# Fitting a nanobody to a DUF2116 Zn-ribbon protein

A surface that mixes oily side chains with charged ones poses a chemical problem: a binder must cover the hydrophobic groups without stranding polar groups away from water. The site considered here, on a DUF2116 family Zn-ribbon domain-containing protein from Bacteroidota, presents such a mixture across strands and neighboring helices. The binder is a nanobody, with three variable loops called CDR1, CDR2 and CDR3.

Target sequence: MKNCQECGQPIIGRMDKKFCSDLCRNSFNNRLNSNSYNIVRNINNQLRKNRRILEELCPDDKSKTTKSILLSKGFDFNFITNIRPTLKGSIYHFVYDYGYLELDHDFYLIVKDKRLEK

Starting nanobody: QLQLVESGGGLVQPGGSLRLSCEASGFTLSKNDVGWYRQAPGKQRELVAFINVLGDTSYADSVKGRFTISRDNAKNTVYLQMNSLRPEDTAIYYCATDDPKNPDPEEPFDYWGKGTPVTVSS

A model of the two together, with the target as the first chain:
């Protein structure tokens, strides 16, 4: 005897059946999506927010900003996708196709990585 | 050919006000980030006010609430309104901007004016 993975009631039918009804299947999948991906979804949401902030502050290929402007828009410096060192030894932090570089005294350069626009 | 000219500096008493102007020739400032820096004798140059291409502004903690940066695109000019001046604001004030054709992302700014002196003395 096989029991429903959501409500625990006996399942009548095929041995590969996991749920007793569409209602139970939908409830289980909704709860799984909420529990299983909350961390990933929250990180992805902050990364998307960070990219949008950099895009807004950099309407062309480069722009400058300050830490206070970034923070006021909700930018979180803990959320980047990658880093890229330059030949001069500086290190850009990237959020997808936008990068930033600290210059001096919380002053930042924002750049668009044109190589990702194929 | 690109040139920045500061003006409006001078001698002022503590608590007084000055408005500095930075006028560009050879390009338009409406598409440029602009910073005001100052350098006192024996000290390093410091950023005091910044305005980006979108009009967002930022200030050094030492001048917050007293200084205001603004842009007048019709006059191709950026201003620094300095209120409640203190003796420690005494410095040469420089405006700076990017060369719109220079892709070098690692310098604070590409072009600097020659500076306008400000002295706050009782």
């Amino acid at each position: 005897m096989k029991n429903c993975q959501e409500c625990g009631q006996p399942i009548i039918g095929r041995m590969d059946k996991k749920f007793c009804s569409d209602l139970c299947r939908n409830s289980f999948n909704n709860r799984l999506n909420s529990n299983s991906y909350n961390i990933v979804r929250n990180i992805n949401n902050q990364l998307r927010k960070n990219r949008r902030i950099l895009e807004e502050l950099c309407p062309d290929d480069k722009s400058k900003t300050t830490k206070s402007i970034l923070l006021s828009k909700g930018f979180d410096f803990n959320f980047i996708t990658n880093i890229r060192p330059t030949l001069k030894g500086s290190i850009y932090h990237f959020v997808y196709d936008y990068g930033y570089l600290e210059l001096d005294h919380d002053f930042y350069l924002i750049v668009k990585d044109k190589r990702l626009e194929k | 050919q690109l040139q920045l000219v500061e003006s409006g500096g001078g001698l002022v008493q503590p608590g007084g006000s000055l408005r500095l102007s930075c006028e560009a020739s050879g390009f338009t400032l409406s598409k440029n980030d602009v910073g005001w820096y100052r350098q006192a004798p024996g000290k390093q140059r410091e950023l005091v006010a910044f305005i980006n291409v979108l009009g967002d502004t930022s200030y050094a903690d030492s001048v917050k609430g007293r200084f205001t940066i603004s842009r007048d695109n019709a006059k191709n000019t950026v201003y620094l309104q300095m209120n409640s001046l203190r003796p420690e604001d005494t410095a040469i004030y420089y405006c700076a901007t990017d060369d719109p054709k220079n892709p070098d992302p690692e310098e604070p700014f590409d072009y600097w004016g020659k500076g306008t002196p400000v002295t706050v003395s009782s």

All structures and binding effects described here are computed rather than measured. Residues are numbered sequentially along each chain, not by an antibody convention.

At the start, the binder's CDR2 lies against target Leu57, Pro59, Thr66 and Ile69, while CDR3 reaches target Phe107 and Leu109. All three loops meet target Lys64. Each mutant is compared with the parent sequence, meaning the best design so far.

## The CDR2 face

The complex between the target and the L54V/S58D mutant is predicted to be tighter than the starting complex. Binder Val54 keeps the leucine's contact with target Leu57 but trades Glu56 for Pro59. Binder Asp58, like the serine, hydrogen-bonds to target Thr66 and rests against Ile69, although the bond to Ser68 disappears. Neither change can be credited alone, and both pass into the parent sequence.

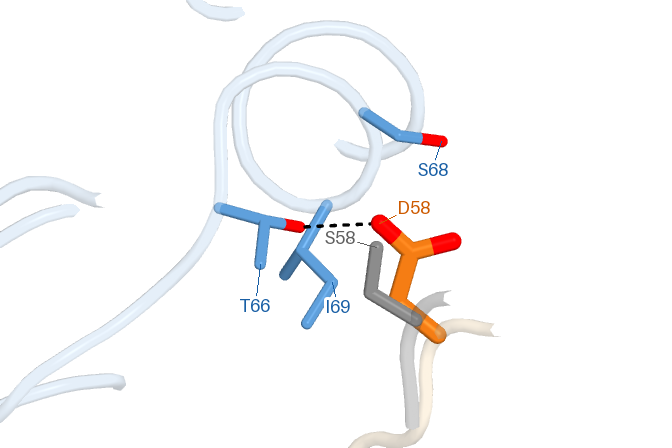
S58D beside target Thr66, Ser68 and Ile69, with the old side chain in gray, the new one in orange and the target's residues in blue. Only one of the repeated predictions is pictured each time, with dashes for its possible hydrogen bonds; the text follows the consensus of the predictions, so the two can differ.

The F50Q form of the binder is expected to grip the target much less tightly. Binder Phe50 lies against target Lys64, Thr65, Thr66, Ile69 and Phe107, whereas the mutant has no reliable bound arrangement. A flexible, polar amide probably cannot replace a broad aromatic ring on this patch, and Phe50 stays.

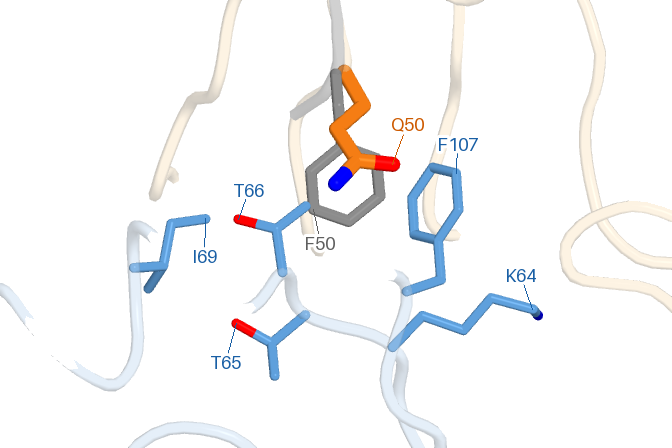
F50Q laid onto the parent's pose, among target Lys64, Thr65, Thr66, Ile69 and Phe107.

## CDR3 and CDR2 against the target's strands

With E106Q, the binder underperforms the parent sequence in predicted binding. Binder Glu106 hydrogen-bonds to target Ser90 and leans on Leu101, but glutamine makes no lasting contact. A new bond from binder Asp104 to target Tyr92 apparently does not compensate. The charged carboxylate may be the better acceptor for the serine hydroxyl, and it is kept.

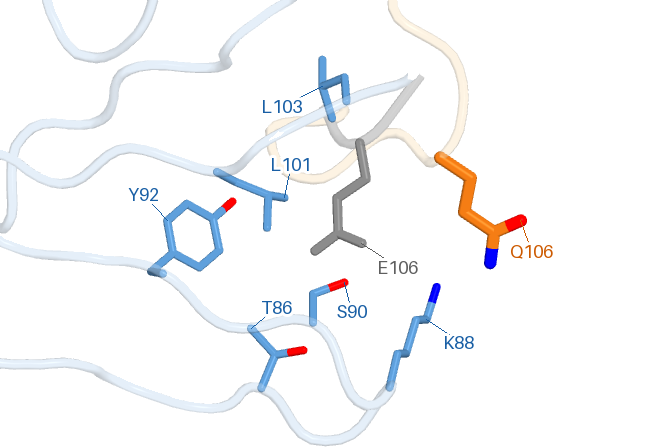
E106Q near target Ser90, Tyr92 and Leu101.

The F109I mutant's computed grip on the target is looser than before. Binder Phe109 sits against target Phe107, and with isoleucine the complex cannot be placed with confidence. Both residues are hydrophobic, so the ring's reach or flat shape probably matters. The phenylalanine remains.

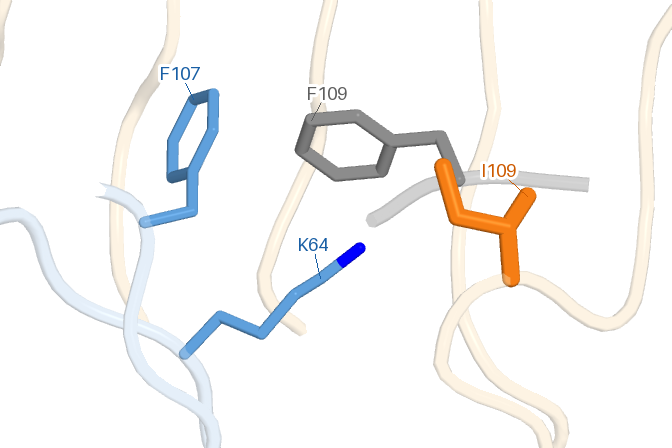
F109I with target Lys64 and Phe107.

Once P108A is introduced, the binder is predicted to hold the target more loosely. Like the proline, binder Ala108 touches target Phe107 and makes a backbone hydrogen bond to Lys64; it even adds one to Asp104. Nearby contacts are both gained and lost, so they do not readily explain the result. Proline stays in the parent sequence.

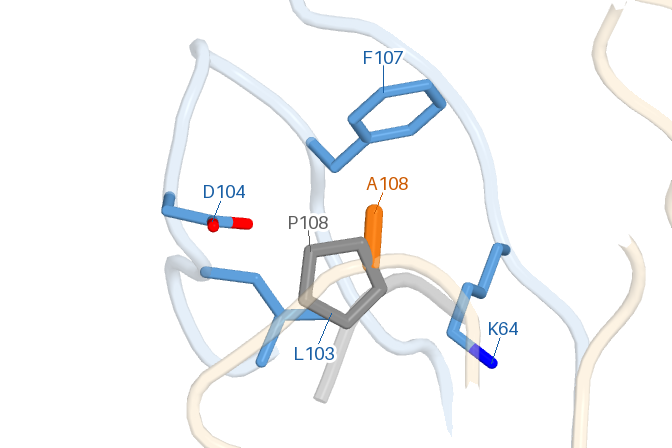
P108A beside target Lys64, Leu103, Asp104 and Phe107.

The complex with the F50V/E106V mutant is modelled as far weaker than the parent's, and its geometry is uncertain. Valine is probably too short to span target Ile69 and Phe107 as binder Phe50 does, and its side chain cannot reproduce binder Glu106's hydrogen bond to target Ser90. Either loss could contribute, and neither change is kept.

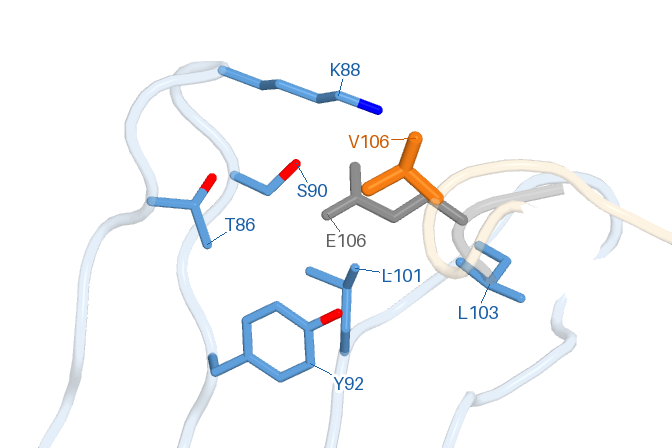
E106V laid onto the parent's pose, near target Ser90, Tyr92 and Leu101.

## Around target Lys64

The N52Q/T57L form is predicted to grip the target less tightly. Binder Asn52 only grazes the target, while the longer glutamine hydrogen-bonds to the backbone of target Lys64. Binder position 57 brushes target Ile69 with either side chain. However, binder Val53 and Val54 lose contact with target Pro59 and Leu57, respectively, suggesting that the new bond comes at the expense of neighboring packing. The pair is set aside.

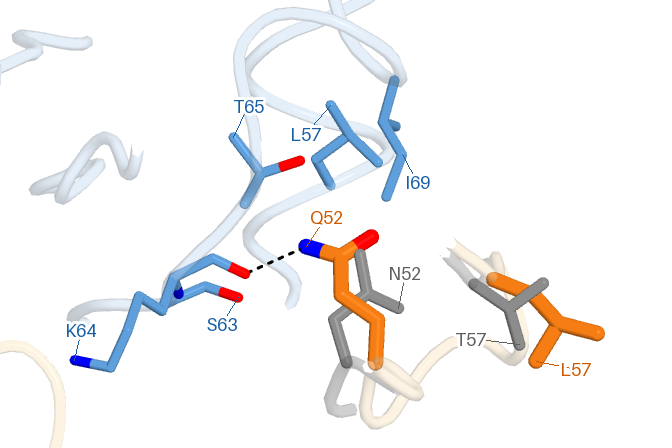
N52Q/T57L with target Leu57, Lys64, Thr65 and Ile69.

Carrying D98W/E107Y, the binder falls below the parent sequence in expected affinity. In the parent, binder Asp98 forms a salt bridge with target Lys64, and binder Glu107 hardly reaches the target. The mutant yields no dependable structure. Replacing the lysine's charge partner with a bulky neutral ring is a plausible cause, although the tyrosine may share responsibility. Both changes are dropped.

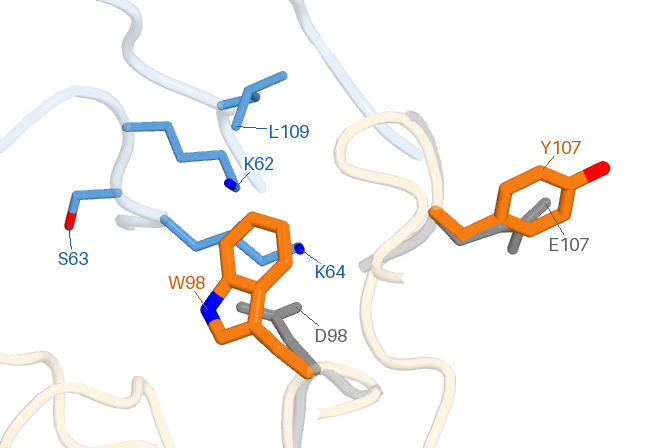
D98W/E107Y near target Lys62, Ser63, Lys64 and Leu109.

The N52W mutant's predicted grip is much looser than before. Binder Asn52 lies just within reach of target Leu57, Lys64, Thr65 and Ile69, and tryptophan leaves the binding mode unresolved. Together with the glutamine result, this suggests a space too confined for larger residues: light contact need not mean spare room. Asparagine is retained.

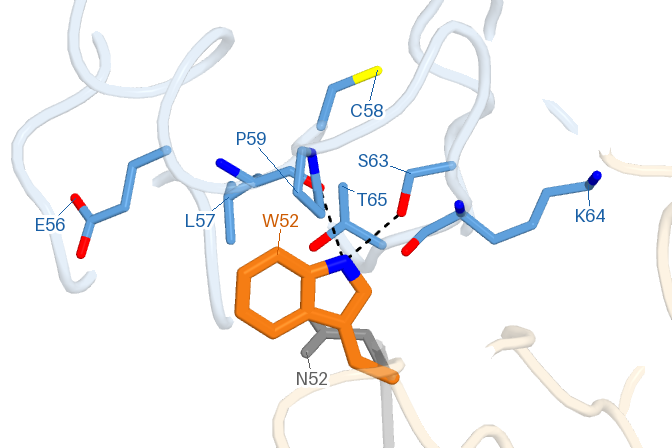
N52W among target Leu57, Pro59, Ser63, Lys64 and Thr65.

Once E107Q is made, the binder is expected to bind as before. Either side chain only skims target Lys64 and Leu103, so the charge seems to matter little. Binder Glu106 gains a hydrogen bond to target Tyr92 without evident benefit, and the parent sequence stands.

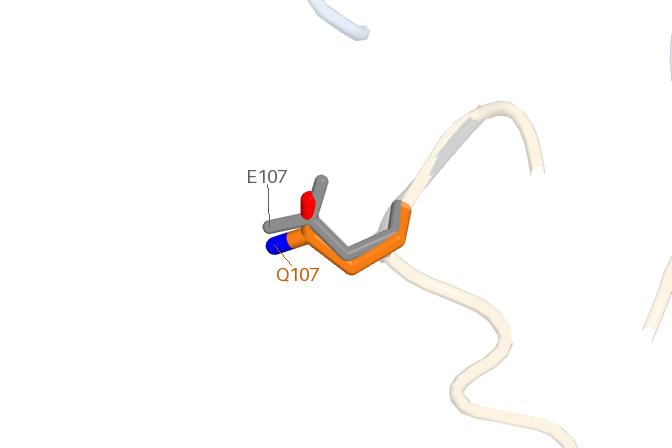
E107Q, with no target residue near enough to be drawn.

The complex with the D98E/P108L mutant is computed to be about as tight as the parent's. Binder Glu98 preserves the salt bridge to target Lys64. Binder Leu108 keeps the backbone bond to that lysine and the contact with target Phe107, and now also rests on the lysine. Elsewhere, gains may be offset by losses, including binder Phe109's contact with target Phe107. Proline is thus not indispensable in this combination, but the pair is not carried forward.

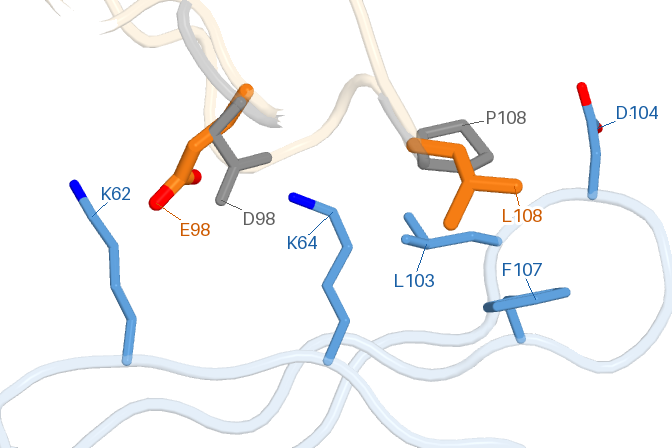
D98E/P108L beside target Lys62, Lys64, Asp104 and Phe107.

## The edges of the interface

The D110N form is predicted to grip the target about as tightly as the parent sequence. Neither aspartate nor asparagine at this binder position engages the target consistently, which fits the lack of effect. Aspartate stays.

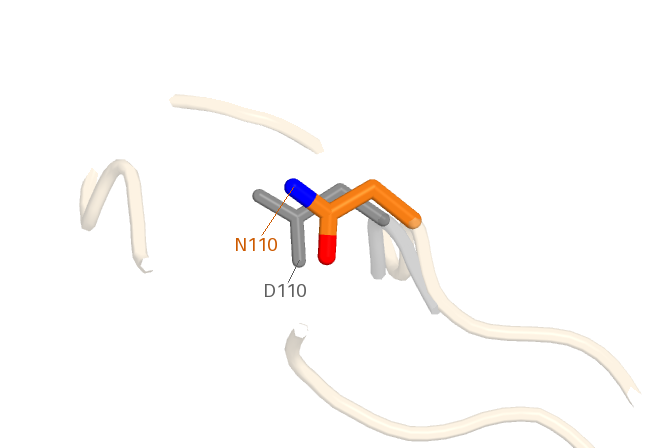
D110N, with no target residue close enough to appear.

With V53F, the binder trails the parent sequence in modelled binding. Binder Val53 nestles against target Pro59, whereas the phenylalanine mutant has no well-defined placement. The ring may be too large for a contact that suits a compact hydrocarbon, and valine is kept.

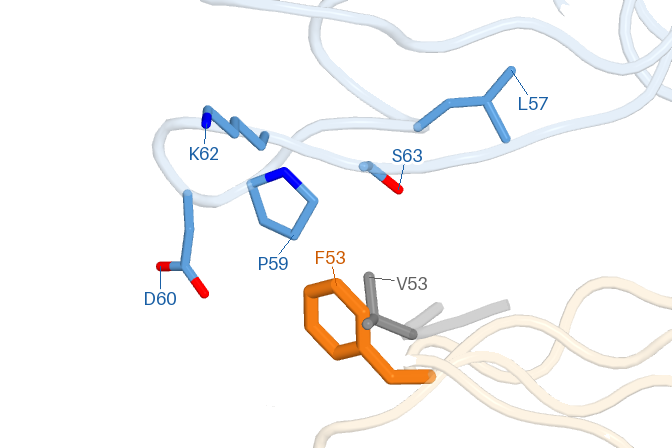
V53F near target Leu57, Pro59, Asp60 and Lys62.

The P105L mutant's expected grip on the target is tighter than before. Binder Pro105 only brushes target Leu103 and Leu109, but leucine extends to lie against target Leu109 and Lys62. A lysine's hydrocarbon stem can serve as a nonpolar surface, so added hydrophobic burial is a likely explanation. Leu105 joins the parent sequence.

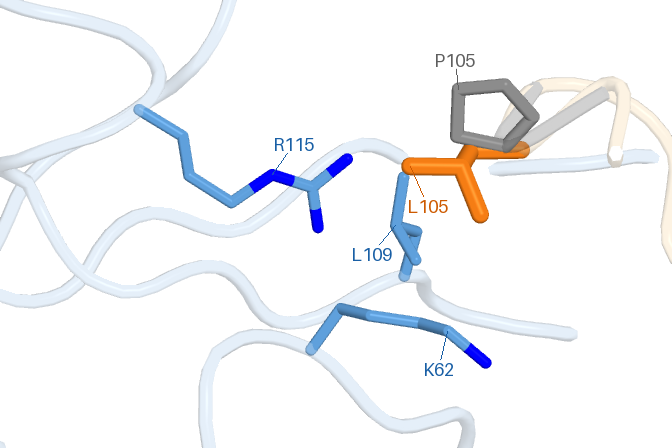
P105L with target Lys62, Leu109 and Arg115.

## Acidic side chains across the loops

Once D33A is introduced, the binder is predicted to bind much more tightly. Binder Asp33 lies against target Lys64 and hydrogen-bonds to its backbone, while alanine scarcely touches it. In the mutant, binder Asn52 bonds to target Thr65, binder Asp98 presses against target Lys64, and binder Leu105 forms a backbone hydrogen bond to that lysine, although binder Phe50 loses contact with it. Stripping water from the aspartate may have cost more than its bond repaid, and alanine may also let its neighbors settle closer. Ala33 is carried forward.

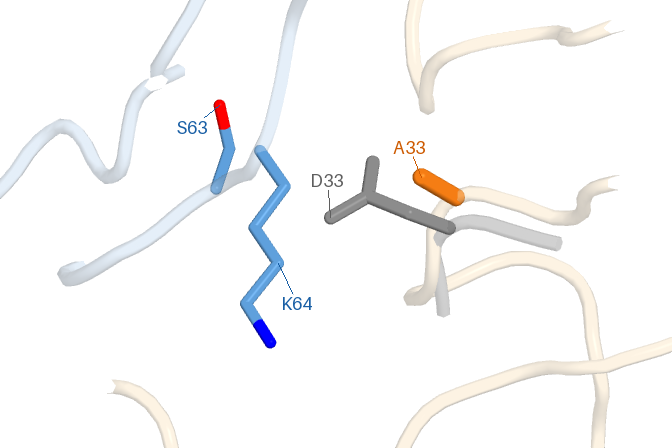
D33A beside target Ser63 and Lys64.

The complex with the E107M mutant is modelled as roughly equal in strength to the parent's. Binder Glu107 now makes a backbone hydrogen bond to target Lys64, and its charge lies near the similarly negative target Asp104. Methionine keeps the bond and removes the like-charge pairing, which suggests that any repulsion is mild. The parent sequence is unchanged.

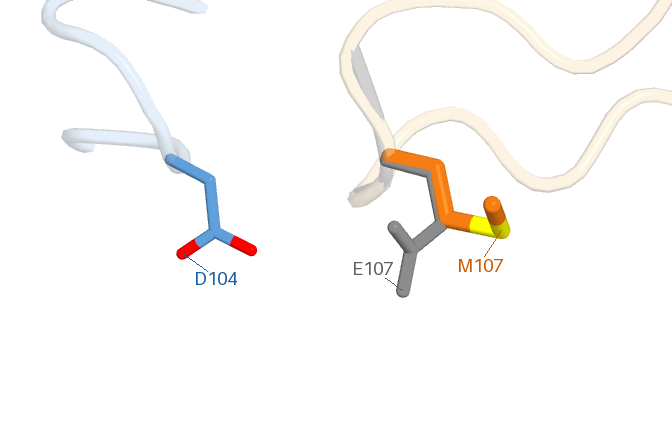
E107M next to target Asp104.

The E107L form is expected to grip the target about as tightly as the parent sequence. Leucine also preserves the backbone bond to target Lys64 and gains no packing. This binder position appears to contribute chiefly through its main chain, and glutamate remains.

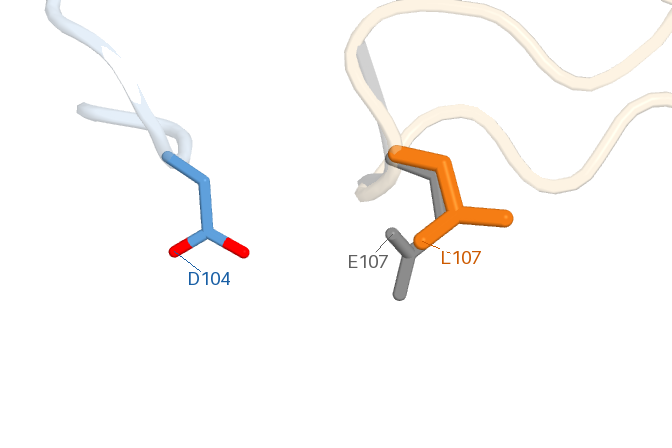
E107L next to target Asp104.

With V54E/D58N, the binder falls far below the parent sequence in predicted affinity. In the parent, binder Val54 rests on target Pro59, and binder Asp58 bonds to target Thr66 while touching Ile69. No trustworthy arrangement emerges for the mutant. Glutamate puts charge on a nonpolar contact, and asparagine may accept the threonine's hydrogen bond less well, but these effects cannot be separated. Neither change is kept.

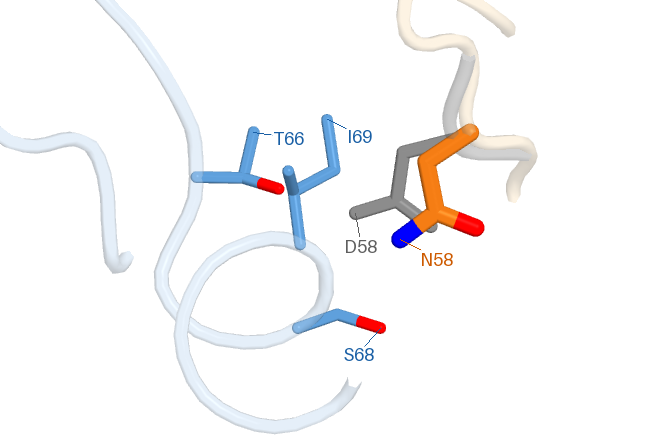
D58N laid onto the parent's pose, with target Thr66, Ser68 and Ile69.

## The whole interface

The best design is L54V/S58D/P105L/D33A, which is predicted to bind far more tightly than the starting nanobody.

Final sequence: QLQLVESGGGLVQPGGSLRLSCEASGFTLSKNAVGWYRQAPGKQRELVAFINVVGDTDYADSVKGRFTISRDNAKNTVYLQMNSLRPEDTAIYYCATDDPKNPDLEEPFDYWGKGTPVTVSS

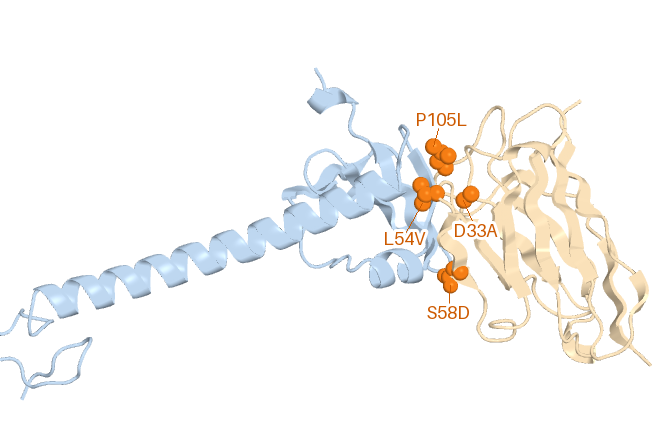
The final complex, with the target in pale blue, the binder in pale orange and the side chains that differ from the start as orange spheres.

The predictions favor a binder with aromatic rings at positions 50 and 109, both meeting target Phe107, and a leucine at 105 that reaches target Lys62 and Leu109. Compact nonpolar residues at binder positions 53 and 54 suit target Pro59. Acids are favored where they have suitable partners: binder position 98 with target Lys64, Glu106 with target Ser90 and Tyr92, and, less certainly, Asp58 with target Thr66. At binder position 33, a small neutral alanine is strongly preferred to aspartate, even at the cost of a hydrogen bond.

The same predictions argue against bulky residues at binder positions 52 and 53, against alanine at 108, and against giving up the rings at 50 and 109 or the carboxylate at 106. Binder positions 107 and 110 tolerate the single changes tried but offer no expected gain.